User: The target is the methylated-DNA--[protein]-cysteine S-methyltransferase of a Candidatus Aenigmatarchaeota archaeon.

Target sequence: MFVRVAGARLEVDESLIRNKSRDDIAKDVDAYMKRRRLTFEDYDVDMKPFTHFQRRVLVEMRHIPFGMTFSYKRLAELVGRPHAYRAVANVCATNALPIIIPCHRVVGSHSLGGYSAGLGVKKALLRLEMGH

Starting binder: RSFRERIARHVRRAARESGGRNARMAARFLRYLRSLSPKTSRETLYRVALFFLLQYGSPENRRAFRRERRR

Reply: All structures and binding effects here are computed predictions, not experimental findings.

User: In the binder's third helix, R47 forms a salt bridge with target E60 and rests on H63, while F52 touches target M68. Is R47E+F52I, or R47→E+F52→I, a stronger or weaker binder than the start?

Reply: Far weaker, by prediction. No reliable binding pose emerges. Glutamate would put a negative charge beside E60, a likely penalty, though losing the F52 ring may also matter.

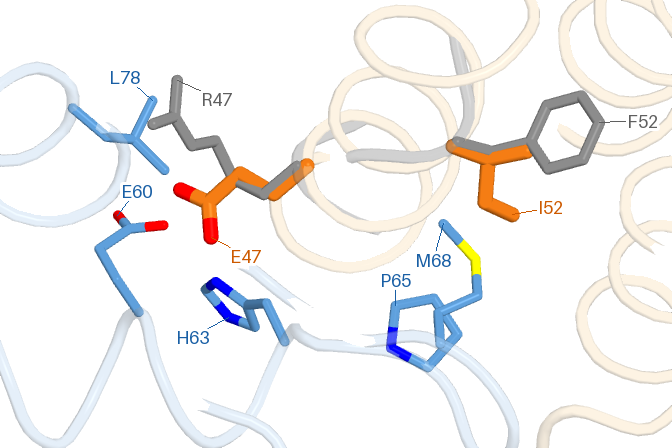
R47→E+F52→I laid onto the earlier pose near E60, H63 and M68, with old side chains gray, new ones orange and target residues blue. These views use one predicted model apiece and draw its polar contacts as dashes; the text counts only contacts that most of the models share.

User: Binder F51 lies against target E60, H63, I64, F70 and L78, and Q55 hydrogen-bonds to the target's T69 backbone. Does F51→Y+Q55→E bind less well?

Reply: No, it is predicted to bind about as well, so the start stays. Y51 hydrogen-bonds to E60, and E55 rests on M68 and F70. These gains may offset the lost T69 bond and some packing lost elsewhere.

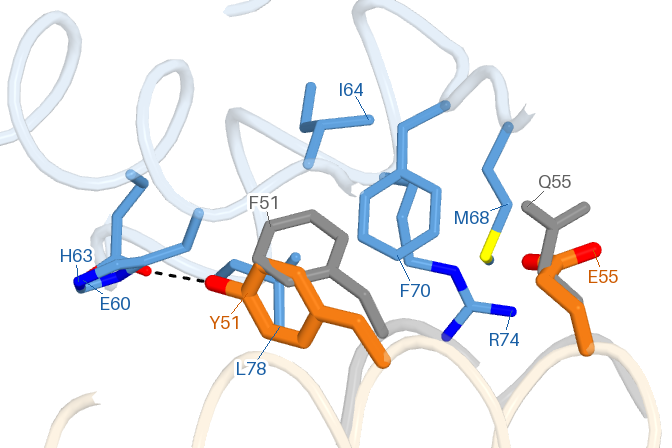
F51→Y+Q55→E beside target E60, M68 and F70.

User: With F51→L+Q55→A at those positions instead, would the complex be more or less stable?

Reply: Much more stable in the model, making this the best design so far. L51 keeps H63, I64, F70 and L78, while A55 only grazes M68 and F70. Binder L54 trades its backbone bond to target R74 for packing. Smaller nonpolar side chains may settle more easily on this largely hydrophobic patch, but neither mutation can be credited alone.

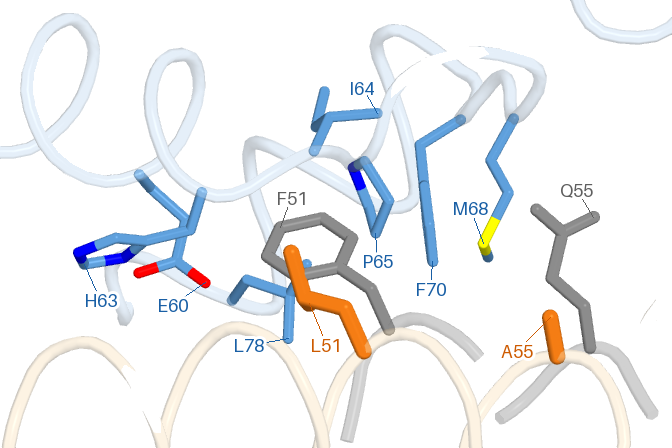
F51→L+Q55→A beside target H63, I64, F70 and L78.

User: Binder Y32, in the second helix, covers target L38, T39, P65 and F66. The backbone of S37, in the next loop, hydrogen-bonds to target E41. Is Y32→L+S37→I stronger or weaker than the best design so far?

Reply: The prediction is far weaker, with no dependable pose. Leucine may not span the ring's patch, and branched isoleucine could distort the loop.

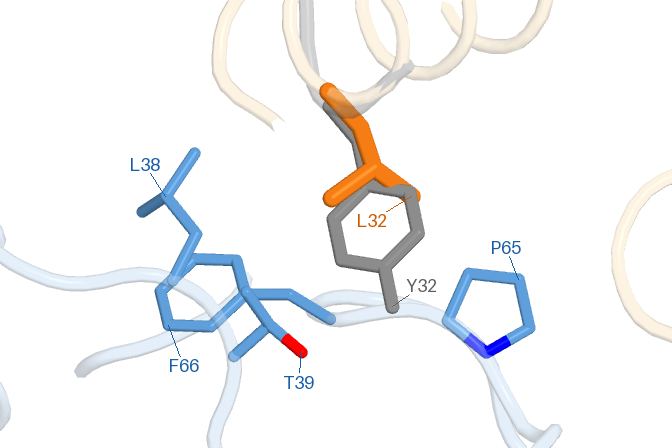
Y32→L laid onto the earlier pose near target L38, T39, P65 and F66.

User: Binder F52 touches target M68, and L54 touches F70, R74 and L78. Does F52→I+L54→A weaken binding?

Reply: Yes, predicted binding falls sharply, and the model cannot place the binder with confidence. Both mutations probably remove useful hydrophobic surface. F52→I has now appeared in two poor designs, though never alone.

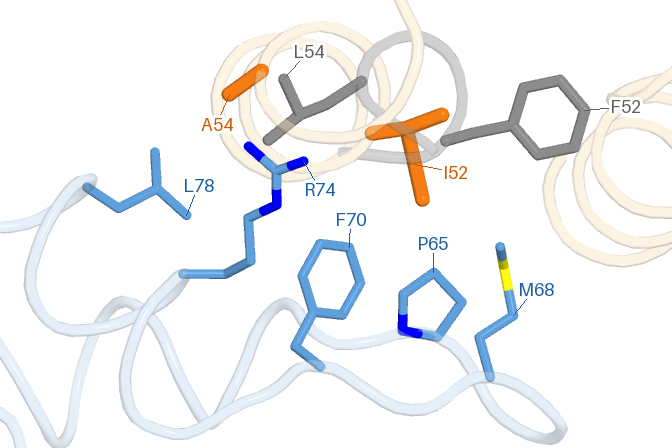
F52→I+L54→A near target M68, F70, R74 and L78.

User: In the binder's loop, L36 touches target T39 and E41, and T40 hydrogen-bonds to E41. What would L36→A+T40→V do to the complex's stability?

Reply: It is expected to be less stable. A36 has no lasting contact, and V40, lacking a hydroxyl, just brushes E41. The pose shifts, with binder Y32 leaving target L38 and T39, which suggests the loop anchors this side.

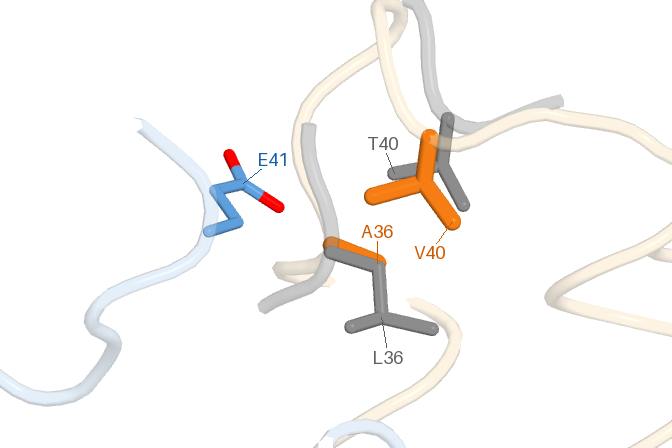
L36→A+T40→V near target E41, with the old binder laid onto the new pose.

User: Binder M25, in the second helix, skims target G67 and M68, and V48, in the third, rests on H63. Is M25→E+V48→A stronger or weaker?

Reply: Weaker, according to the model. E25 makes no steady contact, A48 scarcely reaches H63 and P65, and binder Y32, S35 and T40 lose some packing. Alanine may be too small to support the interface.

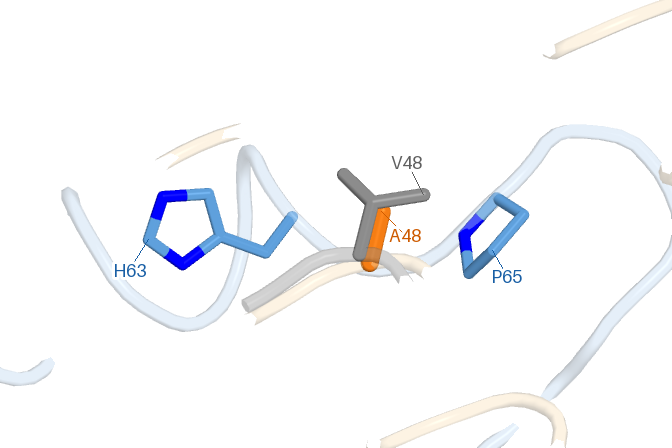
V48→A beside target H63 and P65.

User: Back to binder Y32, on the patch around target P65, and L36, on T39 and E41. Does Y32→F+L36→Q bind less well?

Reply: Yes, far less well by prediction, with no convincing pose. Phenylalanine keeps the ring, so polar glutamine at 36 is the likelier cause, though this pair cannot prove it.

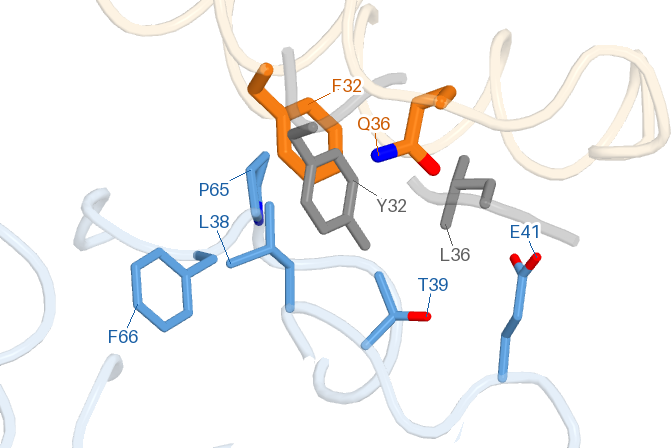
Y32→F+L36→Q near target L38, T39, E41, P65 and F66.

User: Binder R28, in the second helix, now bonds to the target's E129 backbone and touches M130. T44, in the third, grazes H63. Would R28→Y+T44→H make the complex more or less stable?

Reply: Computed stability is about equal, so neither mutation is kept. Y28 has no steady contact, while H44 packs against E41 and H63. Either these changes cancel or both matter little.

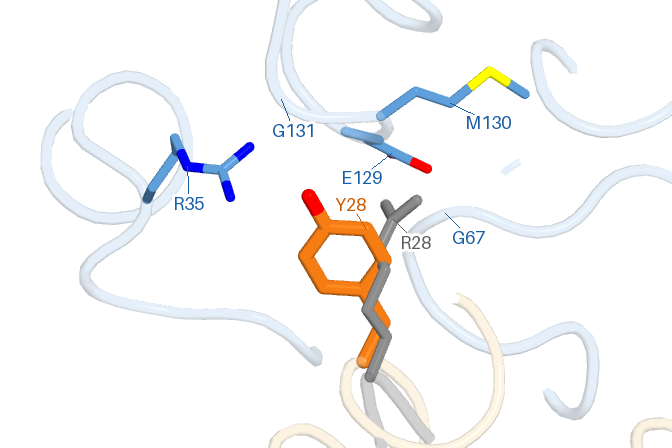
R28→Y near target E129 and M130.

User: Binder L36 touches target T39 and E41, and R47 pairs with E60. Is L36→G+R47→W stronger or weaker?

Reply: It is predicted to be far weaker, and no trustworthy pose appears. Glycine removes the loop's packing side chain, and tryptophan cannot form the salt bridge. Either could be responsible.

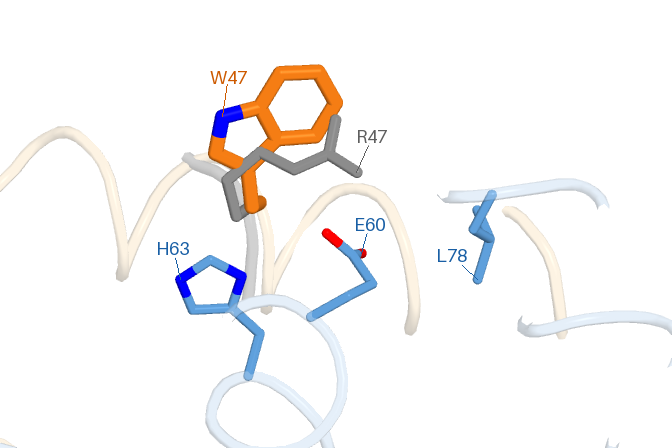
R47→W laid onto the earlier pose near target E60, H63 and L78.

User: With binder R28 on target E129 and M130, and L36 on T39 and E41, does R28→Q+L36→M reduce binding?

Reply: No, modelled binding improves, and this becomes the best design so far. Q28 hydrogen-bonds to the target's F66 backbone, and M36 packs against E41. The new bond may help, and methionine keeps the nonpolar bulk that alanine, glycine and glutamine lacked.

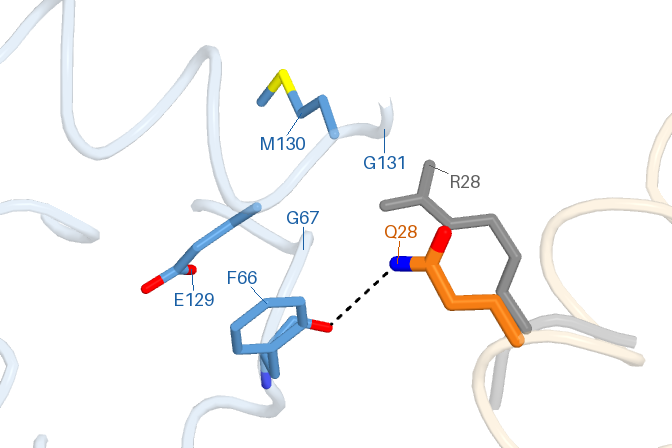
R28→Q near target F66, E129 and M130.

User: Binder V48 rests on target H63, and Y56, also in the third helix, on M68. Would V48→I+Y56→I leave the complex more or less stable?

Reply: Much less stable, as modelled. I48 still meets H63 and binder Q28 gains a bond to the target's E129 backbone, but I56 loses M68. The missing ring is a plausible cause, though crowding at 48 remains possible.

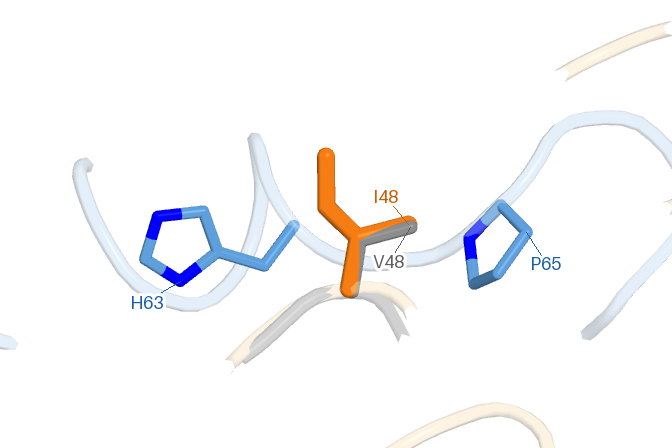
V48→I beside target H63 and P65.

User: Binder M25 only skims target G67 and M68, and F65, in the fourth helix, has no steady target contact. Is M25→P+F65→L stronger or weaker?

Reply: Stronger by prediction, so it is now the best design so far. Neither new residue holds onto the target, and the contacts do not explain the gain. It might come from the binder's own fold.

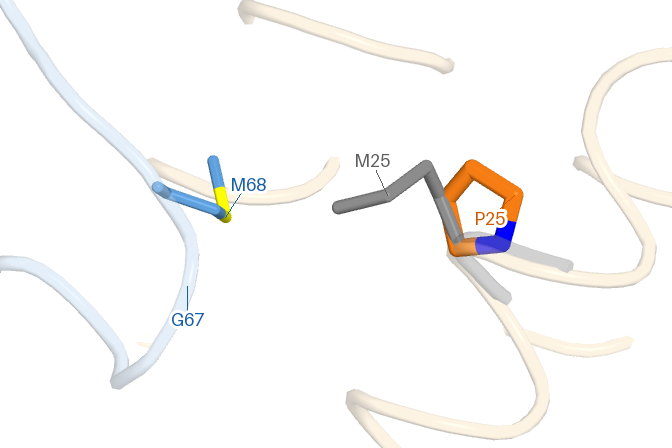
M25→P near target G67 and M68.

User: Binder Y32 covers target L38, T39, P65 and F66, and L51 meets H63, I64, F70 and L78. Does Y32→F+L51→F bind less well?

Reply: No, predicted binding is about the same, and neither mutation is carried forward. F32 keeps the tyrosine's partners, and F51 adds E60 and P65. The hydroxyl at 32 seems dispensable, which points further toward L36→Q in the earlier pairing.

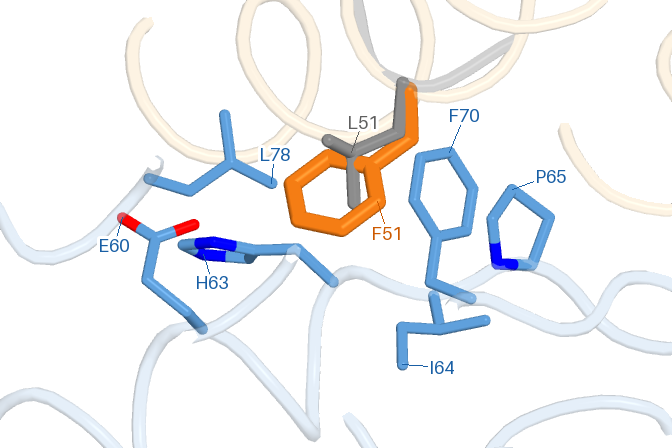
L51→F beside target E60, H63, I64, P65, F70 and L78.

User: Binder R31 touches target L38 and bonds to the R35 backbone, despite their like charges. Its neighbor Y32 covers the patch around P65. How stable would the complex be with R31→A+Y32→D?

Reply: Far less stable in the prediction, with no credible pose. Aspartate would put a charge on a mostly nonpolar patch, and alanine would give up R31's contacts.

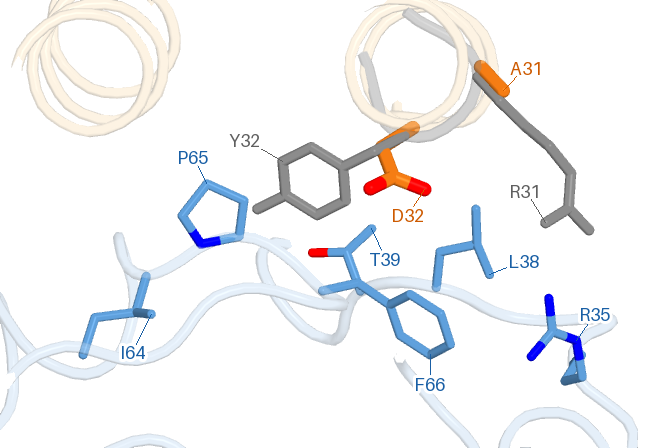
R31→A+Y32→D laid onto the earlier pose near target R35, L38, P65 and F66.

User: Binder R47 pairs with target E60, and Y56 rests on M68. Is R47→A+Y56→L stronger or weaker?

Reply: Far weaker, the model says, finding no settled pose. Losing the salt bridge, the ring or both could explain it.

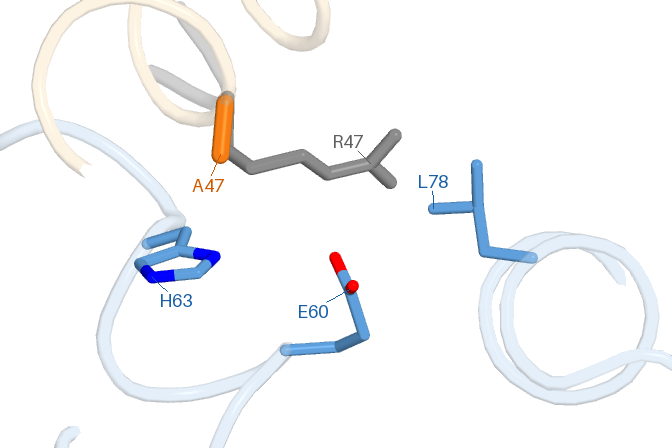
R47→A laid onto the earlier pose near target E60, H63 and L78.

User: Which design is best overall, and what does this target want?

Reply: The best carries M25→P+R28→Q+L36→M+F51→L+Q55→A+F65→L. It is predicted to bind far better than the start, with a confidently modelled interface.

Final binder: RSFRERIARHVRRAARESGGRNARPAAQFLRYLRSMSPKTSRETLYRVALLFLLAYGSPENRRALRRERRR

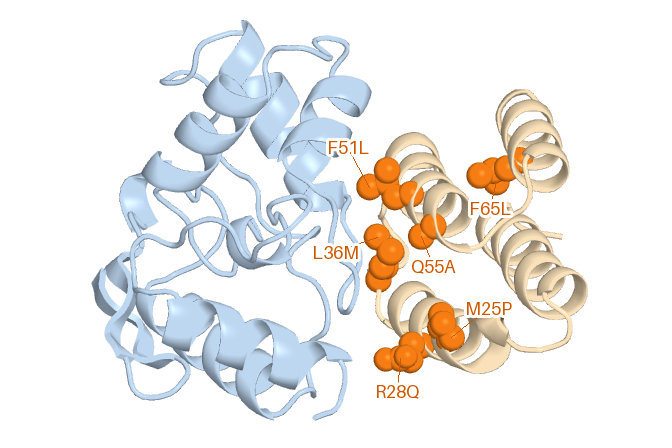
The final complex, with the target pale blue, the binder pale orange and side chains that differ from the start as orange spheres.

Mutations came in pairs, so single-position preferences are inferences. The predictions favor an aromatic ring at binder 32 over target L38, T39, P65 and F66, and arginine at 47 against E60. They favor leucine or phenylalanine at 51 on the patch around I64 and F70, with leucine at 54 and alanine at 55 nearby. Binder 52 and 56 fare best as aromatics against target M68, and 48 as valine on H63. Facing target E41, the loop does best with methionine or leucine at 36, and with S37 and T40 supplying hydrogen bonds.

The predictions argue against replacing R47, removing the rings at 32, 52 or 56, shrinking 48 or 54, and putting a small or polar residue at 36.